Researcher: The surface this minibinder covers, on a thiol:disulfide interchange protein from Gammaproteobacteria, is a patch of loops and helices rich in aromatic side chains.

The target sequence is MLKAVKGWLLCFLTIPVVACAQVDAPYKEGEHYVELPDPVATSDTSKVEVVELFWYGCPHCYALEPSVVAWQEKMPSYVKFVQMPAVLNKSWEVHGRAYYAAKSLGVLDATHQALFNEIHAKRNPLYSQQRLAQFYAGYGVTEEAFNKAYNSFPVSAQISRVKKAQREYRATGVPLFIVNGKYKVSGTMKAGANGLFDVVDYLVERERAAN

The starting binder is MVDSRDLSPEARIARRFLVEKHYDEQLAYFDDAIRMALEDGDDQDIVVDFIIDALGYSGYGRREYEEYERSVA

A model of the two together, with the target as the first chain:
Amino acid sequence: MLKAVKGWLLCFLTIPVVACAQVDAPYKEGEHYVELPDPVATSDTSKVEVVELFWYGCPHCYALEPSVVAWQEKMPSYVKFVQMPAVLNKSWEVHGRAYYAAKSLGVLDATHQALFNEIHAKRNPLYSQQRLAQFYAGYGVTEEAFNKAYNSFPVSAQISRVKKAQREYRATGVPLFIVNGKYKVSGTMKAGANGLFDVVDYLVERERAAN
Amino acid sequence: MVDSRDLSPEARIARRFLVEKHYDEQLAYFDDAIRMALEDGDDQDIVVDFIIDALGYSGYGRREYEEYERSVA
């Protein structure tokens, strides 16, 4: 009687717990994501922040963009998505400034995909402020208005924030996703069956459960 | 069709790298971008950085190029 009750209780208690634990770890640190050594504070602790670091000149960022748009349309309301134009090299700064200038002028939504297409599909490198001003002039802003925004203090402040953030994230390349200031998911890491957003979604849900 | 005599020292190294590593599409793009920089009076080293950083994921092409650059310095 004592052996049967003890054996029954041990089998009952251990089998369900072990099976549930295995389902909860489909992705591994060092393979699919890396934990940051120093967590970075997020702007709204009631949400799980996902930051995308990108560069308009990056071919992999361009190829990923349709997937980013689709993911953003389906993301839960508890996710805050932030796109951040990285400046990991001096030559990228013109694109970072263009991003924030377009945002301040209210033309970012009309031009974000168009700029990627101009660089990659139309093979127009747009490496300079002058060439970018000419591009944006086709979207209801003057070159003068673009240049004024591009050189403005608010845009320069945003570039300074980007440079600080990418140092805190220890960013060395793009495309890069930062989940809740704690995890890095890079385009060079192993992905899930449906791409890198399988890993991002897993980390988002894990962070949501811990909140 | 960019004359090598019009290239900066850094642009010449980068162009040779693209040729030797068989980056044919990027080489054509490089030559077009250098021609634009020459027309505009811009610094060719900006074009070098742009094209090298555009080789695959940021970091892979840059690291390969930096190793090449050191080997021919």

How do they meet?

Modeller: Binder helix 2 lies along the target's R123 to Y127 loop, helix 3 covers target W55 and W92, and the following loop reaches target H60. All structures and binding outcomes here are computed, not measured.

Researcher: What do F50N and D53K do together?

Modeller: The variant is predicted to bind far more weakly. In helix 3, F50 nestles among target W55, H95, P125 and Y127, while D53 hydrogen-bonds to target N89 and W92. With the ring removed and the charge reversed, no reliable binding arrangement emerges. Either mutation could be responsible.

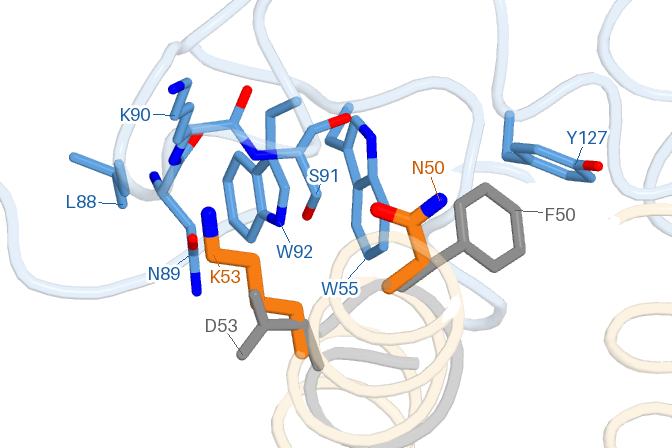
F50N and D53K are overlaid on the earlier pose near target W55, N89 and W92, with old side chains gray, new ones orange and target residues blue. These views use one predicted model apiece and draw its polar contacts as dashes; the discussion ignores those that don't recur across predictions.

Researcher: What about E25D with I46L?

Modeller: This is a better predicted binder and becomes the parent sequence. The shorter acid in helix 2 gives up its salt bridge to target R123, which pairs with binder D32 instead. In helix 3, leucine rests against target Y127 as isoleucine does. Neither mutation can be credited alone.

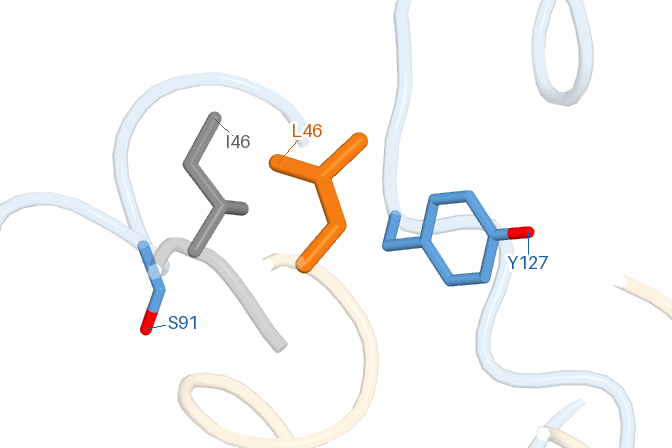
I46L is shown beside target S91 and Y127.

Researcher: How does Y57K fare?

Modeller: Predicted binding is about the same. The loop tyrosine hydrogen-bonds to target H60 and lies against V174, P175, G187 and T188, whereas lysine only grazes H60 and T188. The binder shifts and its D25 engages target R123, which may compensate.

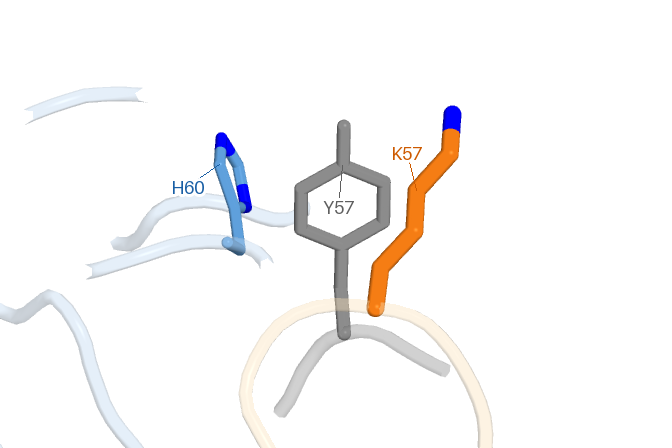
Y57K appears near target H60, with the old binder overlaid on the new pose.

Researcher: And A28E with F50W?

Modeller: The pair leaves predicted binding essentially unchanged. Tryptophan keeps the phenylalanine's contacts, including target W55, H95 and P125, suggesting room for a larger ring. Binder A28 only brushes target R123, and glutamate there finds no lasting partner.

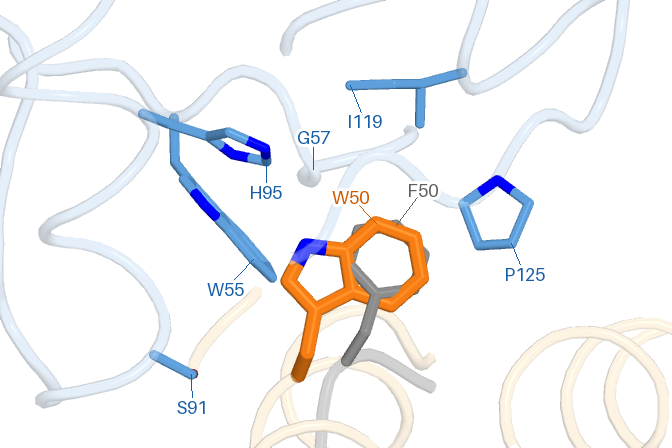
F50W sits among target W55, H95, I119 and P125.

Researcher: What happens with Y29K and A54L?

Modeller: The variant is a far poorer predicted binder, with no dependable placement on the target. In the parent sequence, Y29 in helix 2 hydrogen-bonds to the backbone of target I119 and leans on R123 and P125, while binder A54 touches target W55 and P59. Lysine beside an arginine may be unfavorable, or the branched leucine may fit badly.

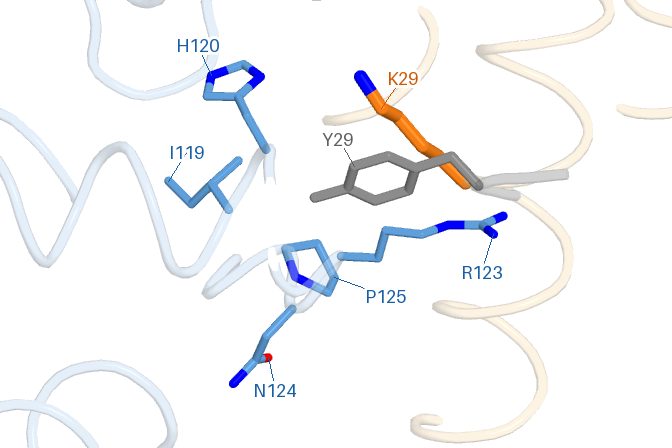
Y29K is shown with target I119, R123 and P125.

Researcher: What does Y57F do?

Modeller: It is predicted to bind more weakly. The ring keeps most of its packing but loses target V174 and the hydrogen bond to target H60. Lysine loses these too without a penalty, so those contacts alone don't explain the result.

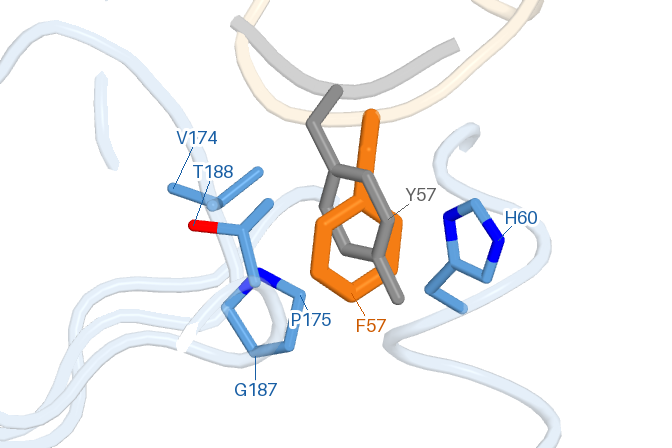
Y57F appears with target H60, V174, P175, G187 and T188.

Researcher: And A54M?

Modeller: This variant is predicted to bind far more tightly and becomes the parent sequence. From helix 3, methionine meets the same target residues as alanine, W55 and P59, but its long, flexible, nonpolar chain probably fills the space more fully. Binder D25 also takes over the salt bridge to target R123, and binder Y29 gains a hydrogen bond to the backbone of target N124.

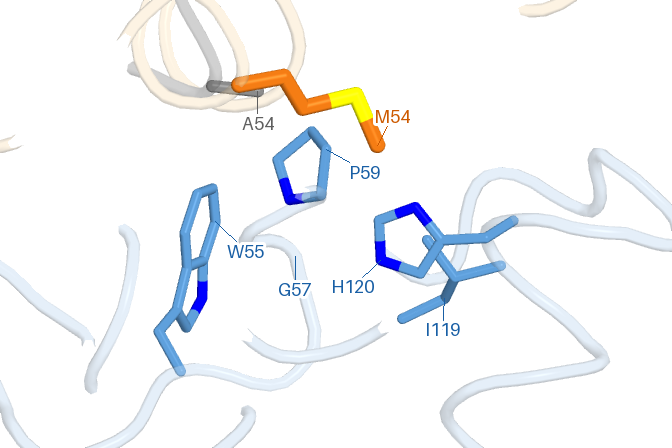
A54M is shown among target W55, G57, P59, I119 and H120.

Researcher: How does M36Y compare?

Modeller: It is predicted to bind about as tightly, so the parent sequence stays. Tyrosine keeps this helix 2 position against target P125 and R131, adding contact with Y127 and a hydrogen bond to N124. Binder F50 loses touch with target I119, possibly offsetting the additions.

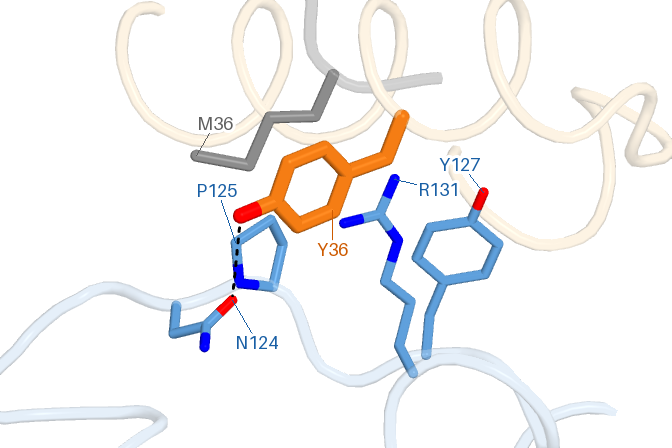
M36Y lies beside target N124, P125, Y127 and R131.

Researcher: What about D32V?

Modeller: Predicted binding hardly moves. In this parent sequence the helix 2 aspartate has no stable target partner. Valine reaches target P125, a reasonable nonpolar match, but binder M54 loses target P59 and binder F50 loses target I119.

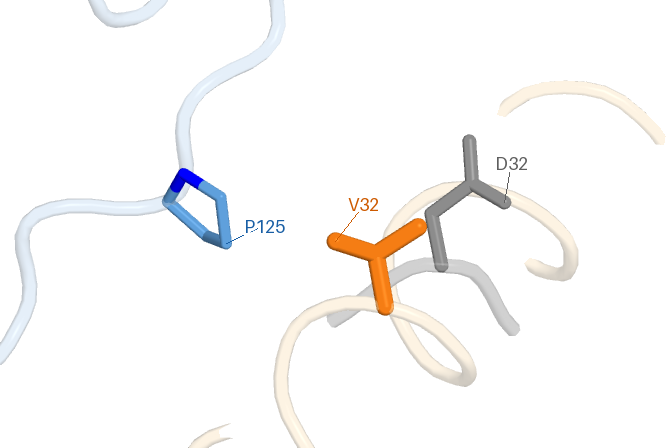
D32V is shown next to target P125.

Researcher: And D25W with D53M?

Modeller: Together they make a poorer predicted binder. Tryptophan only skims target R123, giving up the aspartate's salt bridge and backbone hydrogen bond. Methionine still covers target W55 and W92 but lacks the hydrogen bonds to N89, S91 and W92. Lost polar pairing at either site is a plausible cause.

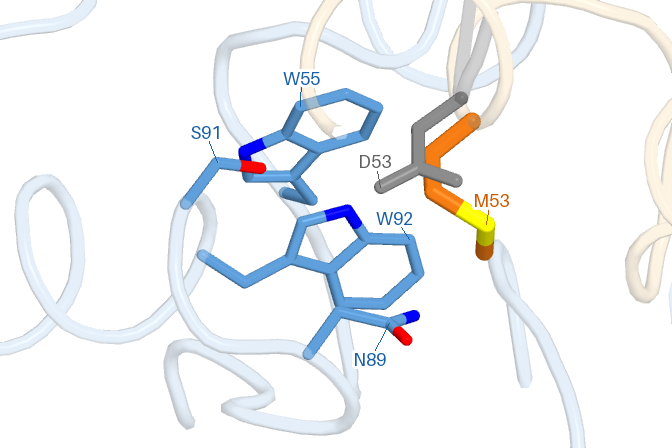
D53M appears with target W55, N89, S91 and W92.

Researcher: What does E10R do?

Modeller: It is predicted to bind far more weakly. Neither side chain at this helix 1 position makes lasting contact with the target. Binder D25 loses its salt bridge to target R123, but that also happens harmlessly with D32V, so the contacts leave this drop unexplained.

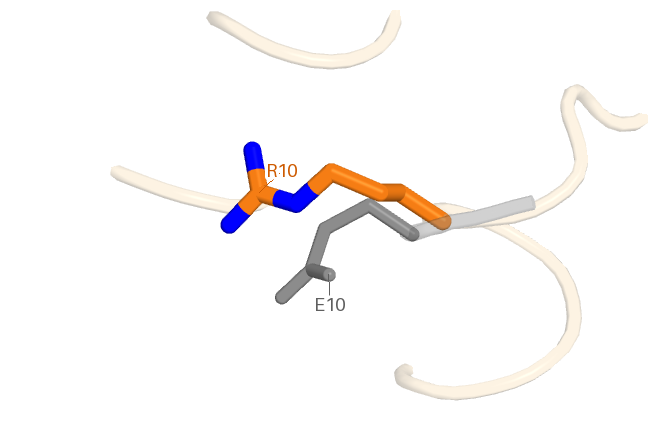
E10R is shown with no target residue near enough to draw.

Researcher: How about F50L?

Modeller: The result is a far poorer predicted binder. Leucine retains target W55 and Y127 but no longer reaches H95, I119 or P125, and binder Y29 loses its hold on target N124. Since tryptophan is tolerated, this pocket seems to need a broad aromatic ring.

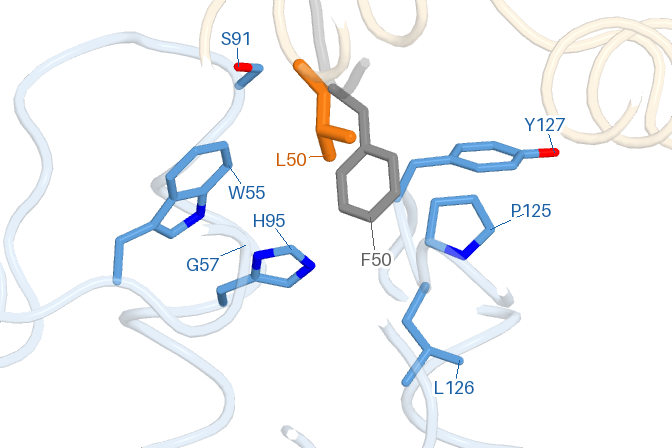
F50L sits among target W55, H95, P125 and Y127.

Researcher: What if H22G accompanies M36Y?

Modeller: Predicted binding stays level. Binder position 22 lies in a loop and has no regular target contact as histidine or glycine. The tyrosine again adds target N124 and Y127 to the methionine's partners, with no net benefit for the pair.

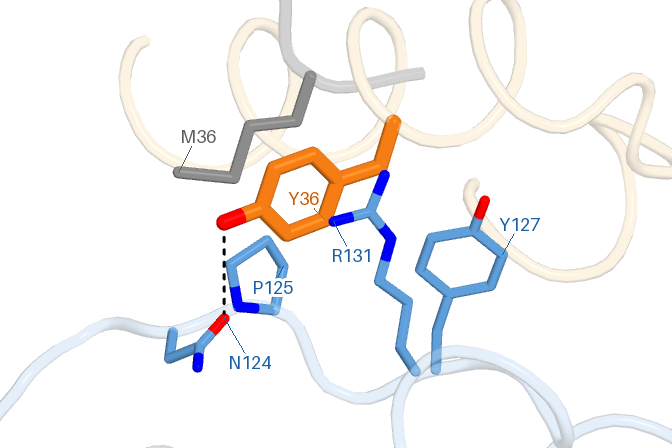
M36Y is drawn with target N124, P125, Y127 and R131.

Researcher: And D32V combined with M36Y?

Modeller: This is a comparable predicted binder to the parent sequence. Both new side chains lean on target P125, while the binder's contacts with target I119 and P59 thin out and its D25 salt bridge goes. Each mutation is neutral alone, and combining them adds nothing.

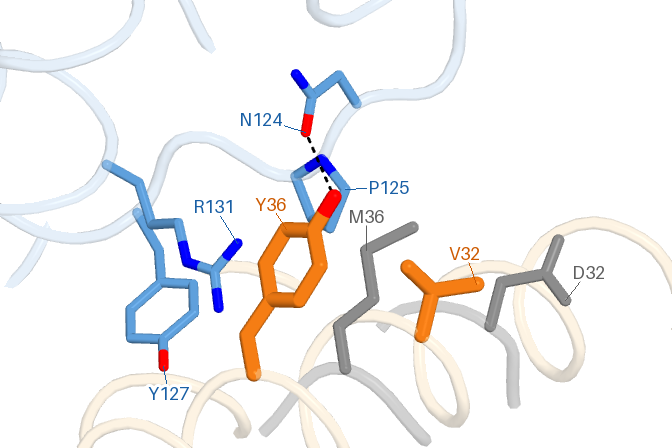
M36Y and D32V appear near target N124, P125, Y127 and R131.

Researcher: What about Y23L with M36Y?

Modeller: There is no appreciable change in predicted binding. Neither tyrosine nor leucine at binder loop position 23 holds on to the target, and binder Y36 makes its usual hydrogen bond to target N124.

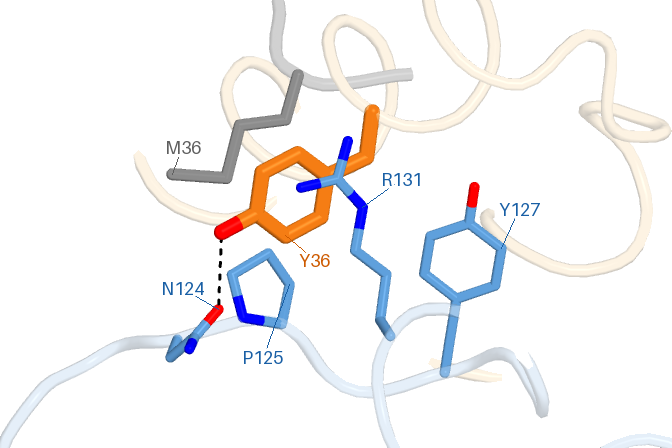
Target N124, P125, Y127 and R131 are shown around M36Y.

Researcher: And D24T with M36Y?

Modeller: The variant is predicted to bind much like the parent sequence. Replacing the helix 2 aspartate with threonine removes a charge, but neither side chain engages the target consistently. Binder Y36 again reaches target N124 and Y127, while binder D25 loses its salt bridge.

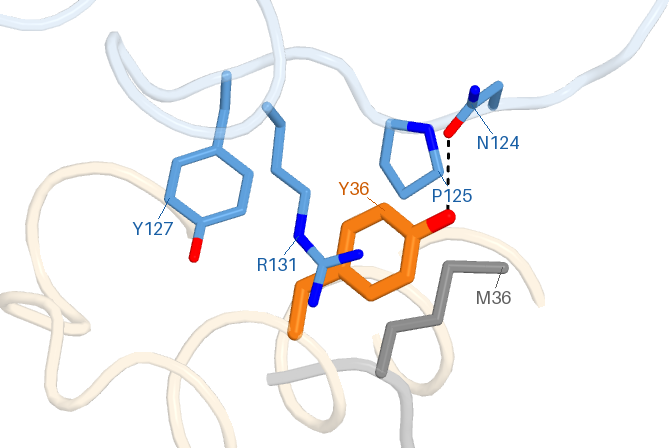
M36Y is pictured alongside target N124, P125, Y127 and R131.

Researcher: Which design is best overall?

Modeller: The one carrying E25D, I46L and A54M, which is predicted to bind far more tightly than the start, with a confidently modelled interface.

Its sequence is MVDSRDLSPEARIARRFLVEKHYDDQLAYFDDAIRMALEDGDDQDLVVDFIIDMLGYSGYGRREYEEYERSVA

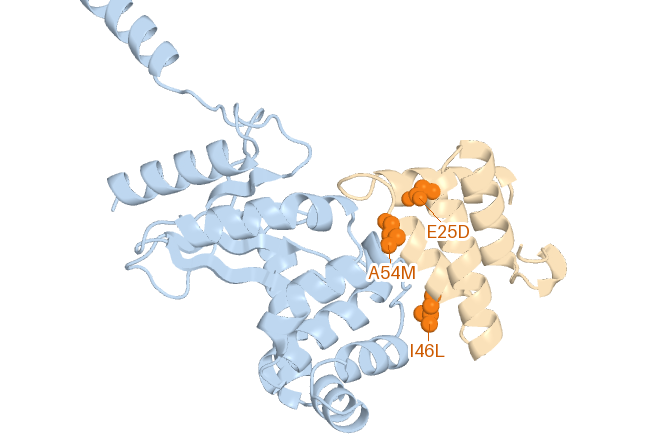
The whole final complex shows the target in pale blue and the binder in pale orange, with side chains that differ from the start as orange spheres.

Researcher: What does this target want from a binder?

Modeller: The predictions favor a nonpolar core around target W55, with an aromatic ring at binder position 50 and methionine at 54, the clearest single gain. Around it, the best design pairs binder D53 with target N89, S91 and W92, binder Y29 with the backbone of target I119 and N124, and binder D25 and D40 with target R123 and R131. Binder L46 and V47 cover target Y127. No variant tests these surrounding positions singly.

The predictions argue against leucine at binder position 50, phenylalanine at 57 and arginine at 10, and, from paired mutations only, against giving up Y29 or the acids at 25 and 53. Extra contacts from binder positions 32 and 36 are tolerated but bring no predicted gain.